# Design review: a minibinder for a Cytophaga IPExxxVDY family protein

The site on this IPExxxVDY family protein from Cytophaga posed a problem of mixed chemistry. A helix presented a tyrosine and a tryptophan, with lysines, acidic residues and backbone groups close around them. A binder had to cover the aromatic surface without stripping water from polar groups that it could not pair.

Target sequence: MKANKLVVDFDYSFKMIGIISSAKEYKLAWNINQLLKIHLIKAEDINLQFQKDCNILVSTYLYFTEYSQVRLLKNKSIEFSNIAKPYLIPELKDYDYFIHVMDEGGIFDEEWMKEQLQTCTAIQYIKVIDVNELKSKDNLIFI

Starting binder, 66 residues: NRITIEEAEKMSLEELQAKAEELRATSNPDDAFDFSIALAYGAENSPEGRAKIYRLALIDYAERNQ

The two are predicted to dock like this:
């Protein structure tokens, strides 16, 4: 029996911004670094395994400090097996990227980030995402 | 064709960097600009991350120019 331990109050207090952009991931990361004054670097791909032989690989760029973590995440999996919807957040499949922020330090205001990123010509559309309304929000609980 | 996907996938970091520099110098302005970004940003990453960035840029170039 898969743990019917049931109720763990997962922490969904992270912030998320959705991005529609045809830019390649490294170009987008570079622009984000300039605009937000951070230093995203290429990190290992995140392997999300849903069940036997069903997994996706999520391309990831990471910047962290003692109190904050900022990730650029590609929504469509680089590589997948046995899954019909190879997306980190399938209900938001129209978004190419997400910025995921764990902001214990309180220095990455969502509206400020959106304002800075709106000046980027490589970004076609940008939106603050309400994580609590996502069906797939458990995919965002990775460390 | 100036590089194939298969060639880019097999290159070492040094080979990836040299090819990106060559294509920056010898390609049309749009492709040269893309390689300028890849090279500048790659230098800010670890060697492993740099190789991934250069390889992606070269594969993207190869796909567009096949």

All structures and outcomes described here were computed from models of the interface, and none was measured. Each variant was made from the running best and compared with it.

In the starting model, the binder's third and fourth helices surrounded target Tyr26 with Ile37, Ala38, Tyr41, Ile53, Leu56 and Ala57. Binder Ile37 and Tyr41 also lay against target Trp30. Salt bridges joined binder Asp34 to target Lys27 and binder Asp60 to target Lys24.

## The helical face around target Tyr26

For the binder carrying Asp34Thr, Tyr41Asp and Leu56Phe, the predicted association was strongly disfavored relative to the starting design. On helix 3, Asp34 had paired with target Lys27, while Tyr41 had contacted target Tyr26, Ala29, Trp30 and Tyr61 and hydrogen-bonded to the Leu40 backbone. On helix 4, Leu56 had rested against target Glu25 and Tyr26. The variant could not be placed reliably on the target. Exchanging a well-packed ring for a small carboxylate was a plausible cause, although no replacement was isolated.

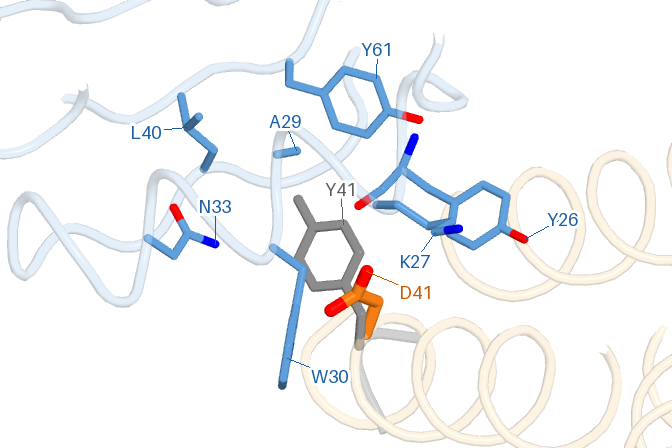
Tyr41Asp overlaid on the earlier pose, with the old side chain gray, the new one orange, and target residues including Tyr26, Trp30 and Tyr61 blue. The close-ups each come from a single predicted structure, whose polar contacts are dashed; the discussion ignores those that don't recur across predictions.

Upon Ala38Leu, Ile53Tyr and Asp60Trp, the complex was predicted to form far less readily. Binder Ala38 and Ile53 had met target Tyr26 from different helices, and Asp60 had paired with target Lys24. No dependable binding geometry emerged. Two larger side chains may have crowded the target tyrosine, but their effect could not be separated from the loss of the salt bridge.

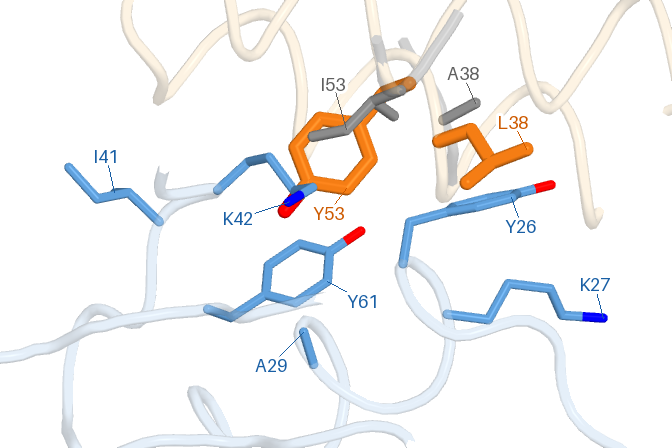
Ile53Tyr and Ala38Leu overlaid on the earlier pose, near target Tyr26, Lys27 and Tyr61.

## The connecting loop and the start of helix 4

In the Asn45Gln variant, predicted recognition of the target was poorer than in the running best. Binder Asn45, in the loop between helices 3 and 4, lay against target Ile41 and hydrogen-bonded to the Lys42 backbone. Glutamine, which carries the same amide one methylene farther out, kept both interactions, and binder Tyr41 gained a hydrogen bond to target Asn33. The contacts did not explain the decline.

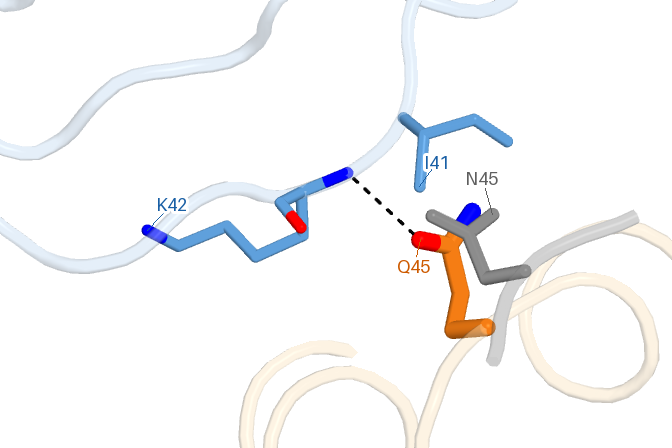
Asn45Gln beside target Ile41 and Lys42.

Ile53Leu was predicted to disfavor complex formation by a large margin. The isoleucine on helix 4 had packed against target Tyr26, whereas the leucine variant had no well-defined position on the target. These side chains match in size and differ in where they branch, which suggested that this position needed a particular shape as well as hydrophobicity.

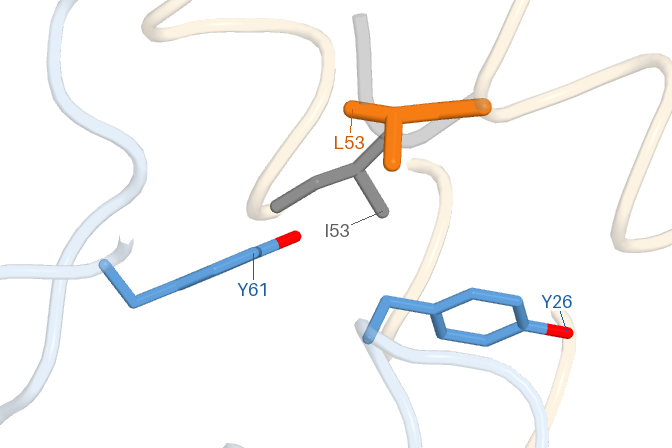
Ile53Leu beside target Tyr26 and Tyr61.

Relative to the running best, Ile3Val, Phe35Leu and Asn45Gln together weakened the modelled association. Neither position 3, in a loop near the binder's N-terminus, nor position 35, on helix 3, had a stable target contact before or after. Gln45 again preserved the contacts with target Ile41 and Lys42, and binder Tyr41 again reached target Asn33. The result resembled Asn45Gln alone, with no sign that the other replacements compensated.

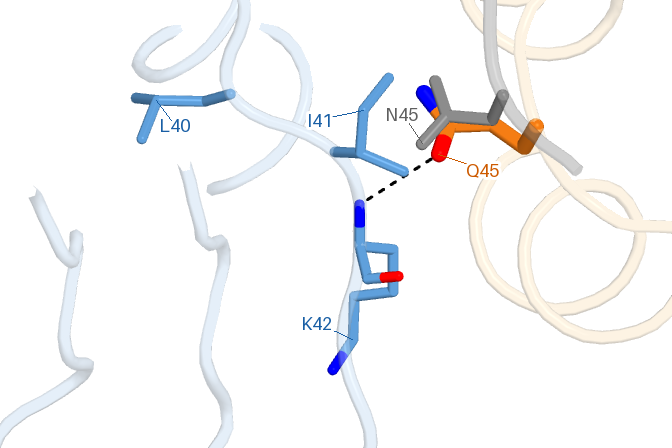
Asn45Gln with target Leu40, Ile41 and Lys42.

Following Gly49Gln, the target was expected to be bound far worse than by the running best. Binder Gly49, early in helix 4, had only grazed target Lys42, yet the variant yielded no trustworthy arrangement of the complex. Glycine probably allowed a close approach that the long glutamine obstructed. A residue with little contact can still matter for the space it leaves.

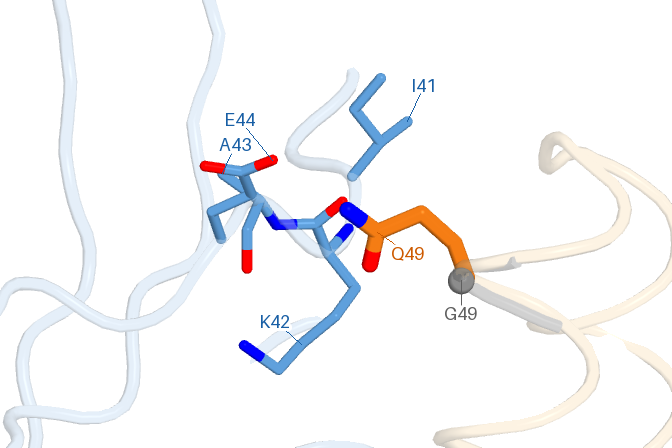
Gly49Gln overlaid on the earlier pose, near target Ile41, Lys42, Ala43 and Glu44.

For the binder carrying Lys52Tyr, the predicted association was strongly favored over the running best. The lysine on helix 4 had rested against target Lys42, bringing two positive charges together. Tyrosine kept that packing, added packing against target Glu25, and hydrogen-bonded to target Glu25 and Ser59. The gain probably reflected both relief of repulsion and a rigid ring that held its hydroxyl near polar partners. This variant became the running best.

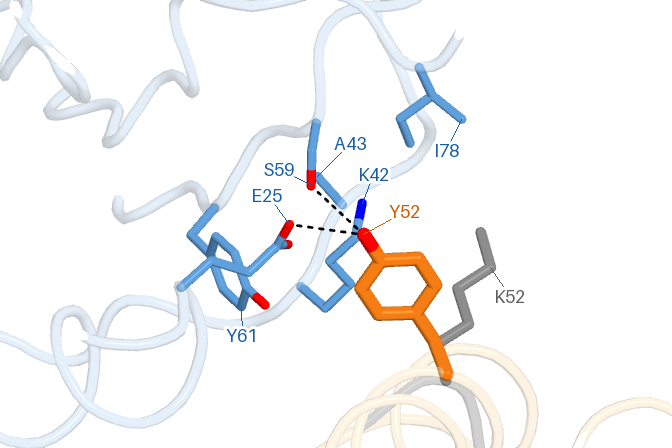
Lys52Tyr among target Glu25, Lys42, Ser59 and Tyr61.

## The aromatic patch and its margin

Upon Ala40Glu, the complex was predicted to form about as readily as before. Position 40, on binder helix 3, only brushed target Trp30 with either side chain, so the carboxylate could presumably remain in water. Binder Glu44 lost its contact with target His39 at no evident cost. The replacement was not kept.

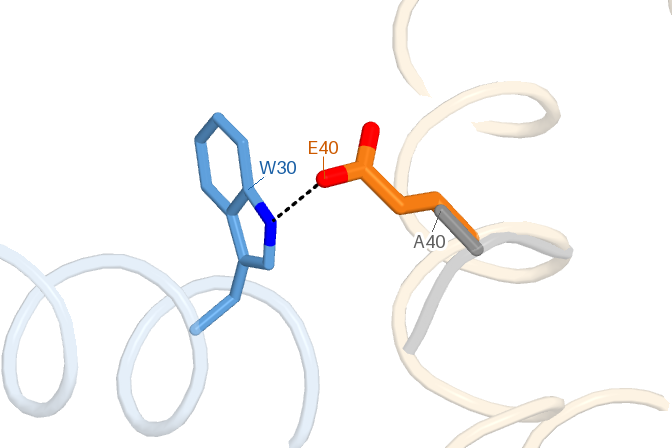
Ala40Glu beside target Trp30.

In the Ile53Gly variant, computed recognition was far poorer than in the running best. Glycine removed the side chain that had met target Tyr26, and the binder's placement became uncertain. It may have left a cavity and loosened helix 4 as well. Together with the leucine result, this pointed to a close fit around isoleucine.

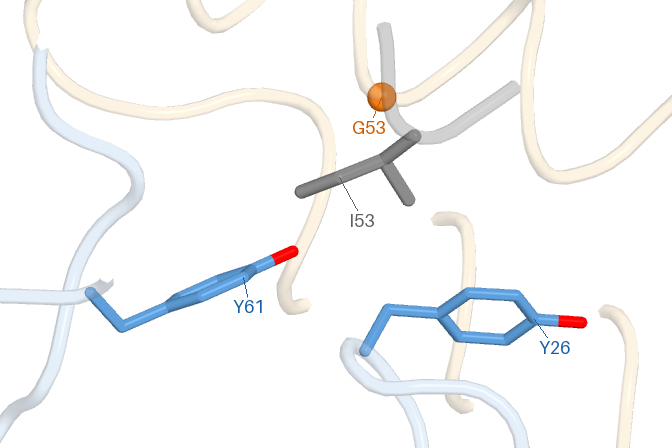
Ile53Gly beside target Tyr26 and Tyr61.

Tyr41Arg, Glu44Gln and Asp60Glu were predicted to disfavor complex formation heavily. Binder Tyr41 had fitted among the target's aromatic residues and Leu40, Glu44 had touched target His39, and Asp60 had paired with target Lys24. The new complex was too uncertain for its contacts to be read. Replacing the ring with a flexible cation was the most drastic change and the likeliest cause, but the two milder replacements could have contributed.

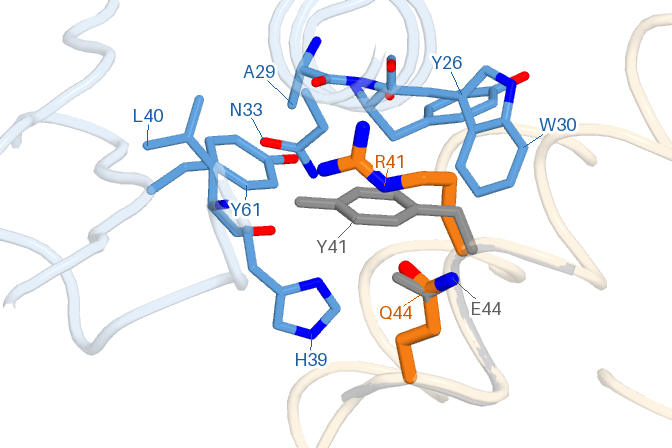
Tyr41Arg and Glu44Gln overlaid on the earlier pose, near target Tyr26, Trp30, His39 and Tyr61.

## The polar rim from target Lys42 to Lys24

Relative to the running best, Asn45Asp, Gly49Ser and Leu56Val greatly weakened the predicted association. Asp45 lost the hydrogen bond to the target Lys42 backbone and most of the contact with Ile41, perhaps because a carboxylate cannot donate as an amide does. Ser49, like glycine, hardly reached target Lys42. Val56 kept target Tyr26 but exchanged Glu25 for Lys24.

Contacts also shifted elsewhere. Binder Phe33 met target Trp30, and binder Tyr41 gained hydrogen bonds to the backbone of target Ala29 and Trp30 while leaving Tyr61. Binder Glu44 left target His39, and binder Asp60 lost its salt bridge. The new contacts seemed to reflect a displaced interface, which could not be traced to one replacement.

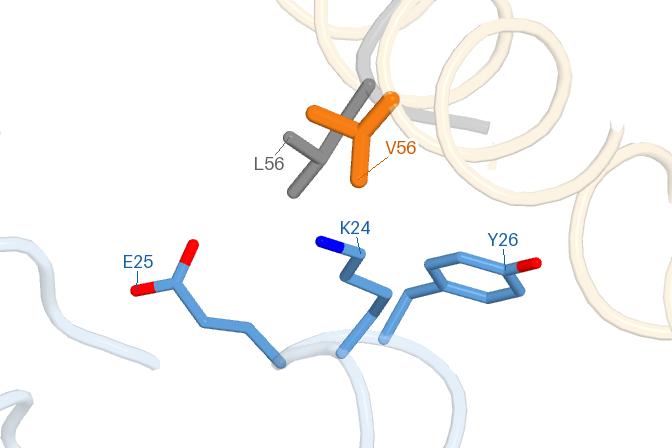
Leu56Val beside target Lys24, Glu25 and Tyr26.

Following Glu44Met, Tyr52Gln and Asp60Asn, the target was expected to be bound far worse than by the running best. Met44 gave up target His39 and only skimmed Trp30 and Ile41. Gln52 lost the hydrogen bonds to target Glu25 and Ser59, and Asn60 stayed against target Lys24 without a charge to pair with it. Binder Ile37 also came away from target Tyr26, although Tyr41 gained the bond to target Asn33. The decline fitted the earlier benefit of Tyr52, without isolating it.

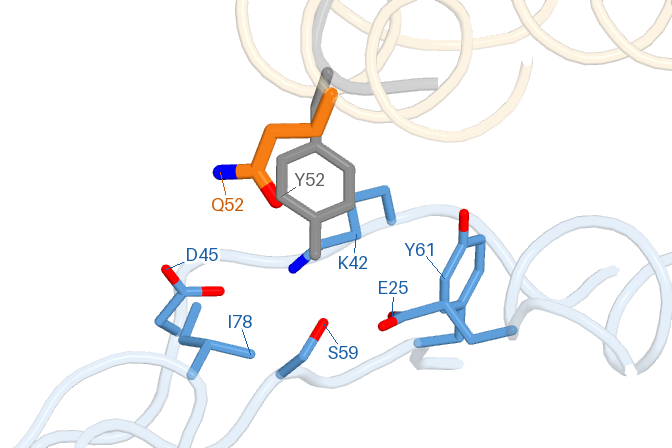
Tyr52Gln among target Glu25, Lys42, Asp45 and Ser59.

For the binder carrying Asn45Gln, now alongside Tyr52, the predicted association was on par with the running best. Both amides contacted target Ile41 and bonded to the Lys42 backbone. The earlier penalty therefore appeared to depend on the surrounding design. Asn45 was retained.

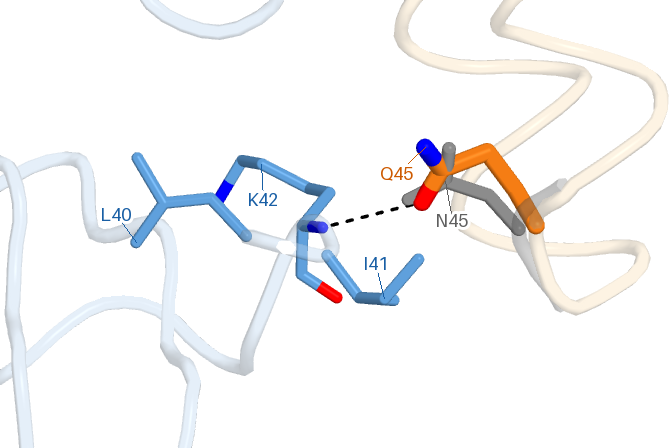
Asn45Gln beside target Ile41 and Lys42.

Upon Phe33Glu, Leu56Glu and Asp60Trp, the complex was predicted to form more readily. Position 33, on helix 3, had no persistent target contact in either form. Glu56 kept leucine's packing against target Glu25 and Tyr26, added Lys24, and hydrogen-bonded to the backbone of Glu25 and Tyr26. Those residues began a target helix, where free backbone NH groups typically welcome a carboxylate, and this may have outweighed the nearby negative charge of Glu25.

Trp60 lay against target Lys24 without the former salt bridge, but binder Asp34 now paired with that lysine and gained a backbone hydrogen bond to target Tyr26. Binder Tyr41 bonded to target Asn33, while binder Glu44 and Tyr52 lost their packing against target His39 and Glu25, respectively. No single replacement could take the credit, though Trp60, previously part of a much poorer variant, was evidently tolerated here. All three were carried forward in the new running best.

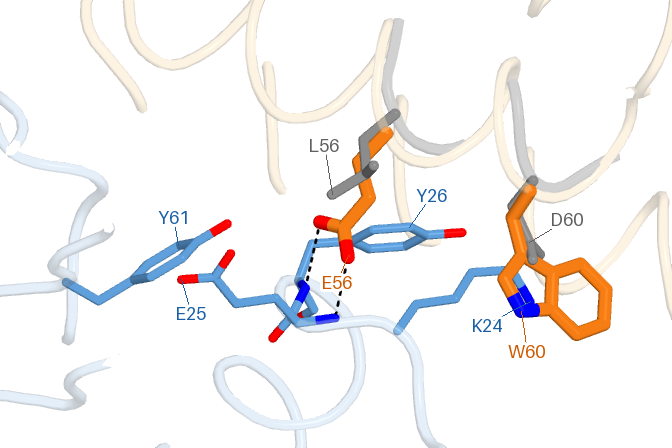
Leu56Glu and Asp60Trp near target Lys24, Glu25, Tyr26 and Tyr61.

## The binder loops and the edge of helix 3

In the Asn45Gln variant of this design, predicted recognition was about equal to that of the running best. The contact with target Ile41 and the hydrogen bond to the Lys42 backbone both persisted. The extra length found no new partner, and asparagine stayed.

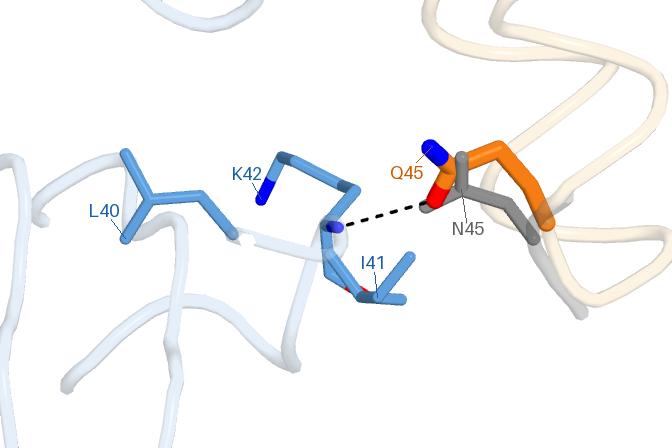
Asn45Gln with target Leu40, Ile41 and Lys42.

Ala40Glu, Glu44Gln and Asn45Gln were predicted to leave complex formation essentially unaffected. Glu40 packed against target Trp30, where alanine had made no regular contact. Position 44 went from grazing target Ile41 to resting on His39, and Gln45 kept the usual loop interactions. Binder Ile53 lost a contact with target Tyr61. These changes were either minor or offset one another, and none was adopted.

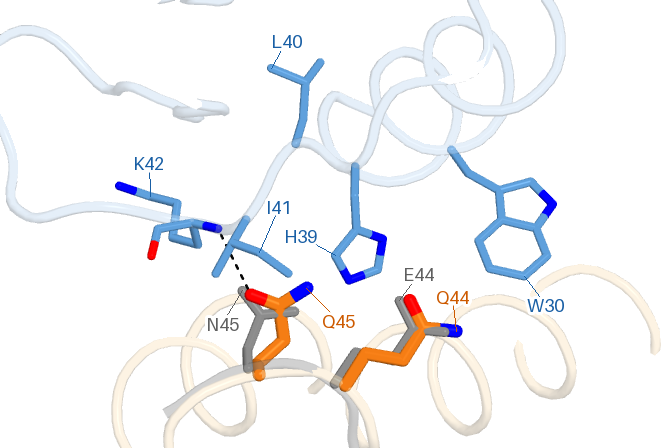
Asn45Gln and Glu44Gln near target Trp30, His39, Ile41 and Lys42.

Relative to the running best, Arg2Asn did not appreciably alter the modelled association. Neither side chain in this N-terminal binder loop engaged the target consistently, which fitted the neutral result. Binder Glu44 regained its contact with target His39 without apparent benefit, and Arg2 was retained.

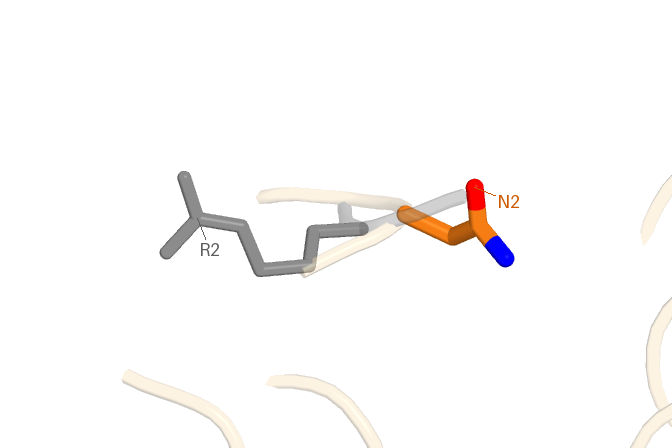
Arg2Asn, with no target residue near enough to be drawn.

Following Ala40Glu alone, the target was expected to be bound about as well as by the running best. Neither residue held a lasting target contact, and binder Glu44 again touched target His39. The packing of Glu40 against target Trp30 did not recur without the accompanying replacements. Alanine was kept.

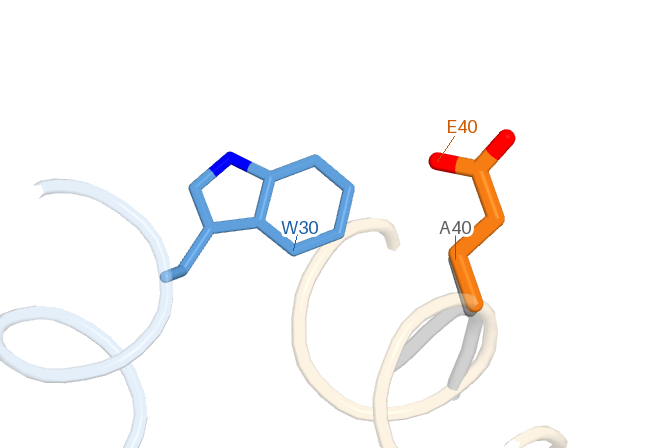
Ala40Glu with target Trp30.

## The whole interface

The best design overall carried Phe33Glu, Lys52Tyr, Leu56Glu and Asp60Trp. Its interface was modelled with confidence, and its predicted association was far better than that of the starting binder.

Final sequence: NRITIEEAEKMSLEELQAKAEELRATSNPDDAEDFSIALAYGAENSPEGRAYIYREALIWYAERNQ

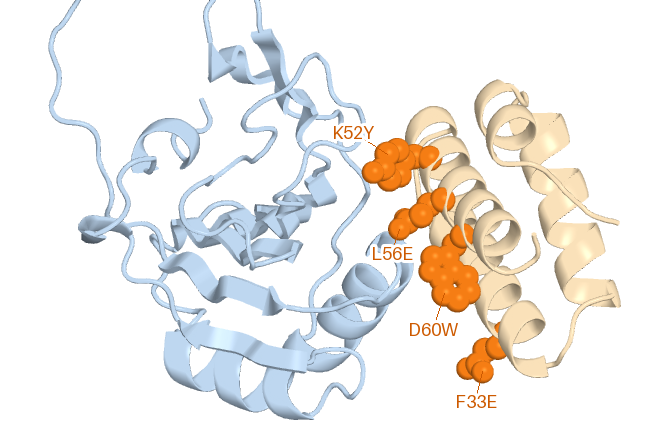
The final complex, with the target pale blue, the binder pale orange, and side chains that differ from the start shown as orange spheres.

The predictions favored a closely fitted nonpolar surface around target Tyr26 and Trp30, built from binder Ile37, Tyr41 and Ile53 with small alanines at 38 and 57. The evidence was most direct for Ile53, where both leucine and glycine were very costly, and for Gly49 nearby, where glutamine was too. Tyr41 supplied both aromatic packing and hydrogen bonds. Variants with a charge there fared badly, although each contained other replacements.

Around that core, the predictions favored side chains matched to the target's polar groups. The clearest case was tyrosine at binder position 52, which bonded to target Glu25 and Ser59 and avoided a positive charge beside Lys42. A neutral amide at 45 suited the backbone of target Lys42, with glutamine never surpassing asparagine. Glu56 at the start of the target helix and Trp60 against target Lys24 were favored as a set with Glu33, while Asp34 paired with target Lys24 and Lys27. The replacements tried at binder positions 2 and 40 offered no predicted gain. The changes to avoid were reshaping Ile53, adding bulk at Gly49 and, on less direct evidence, giving up the ring of Tyr41.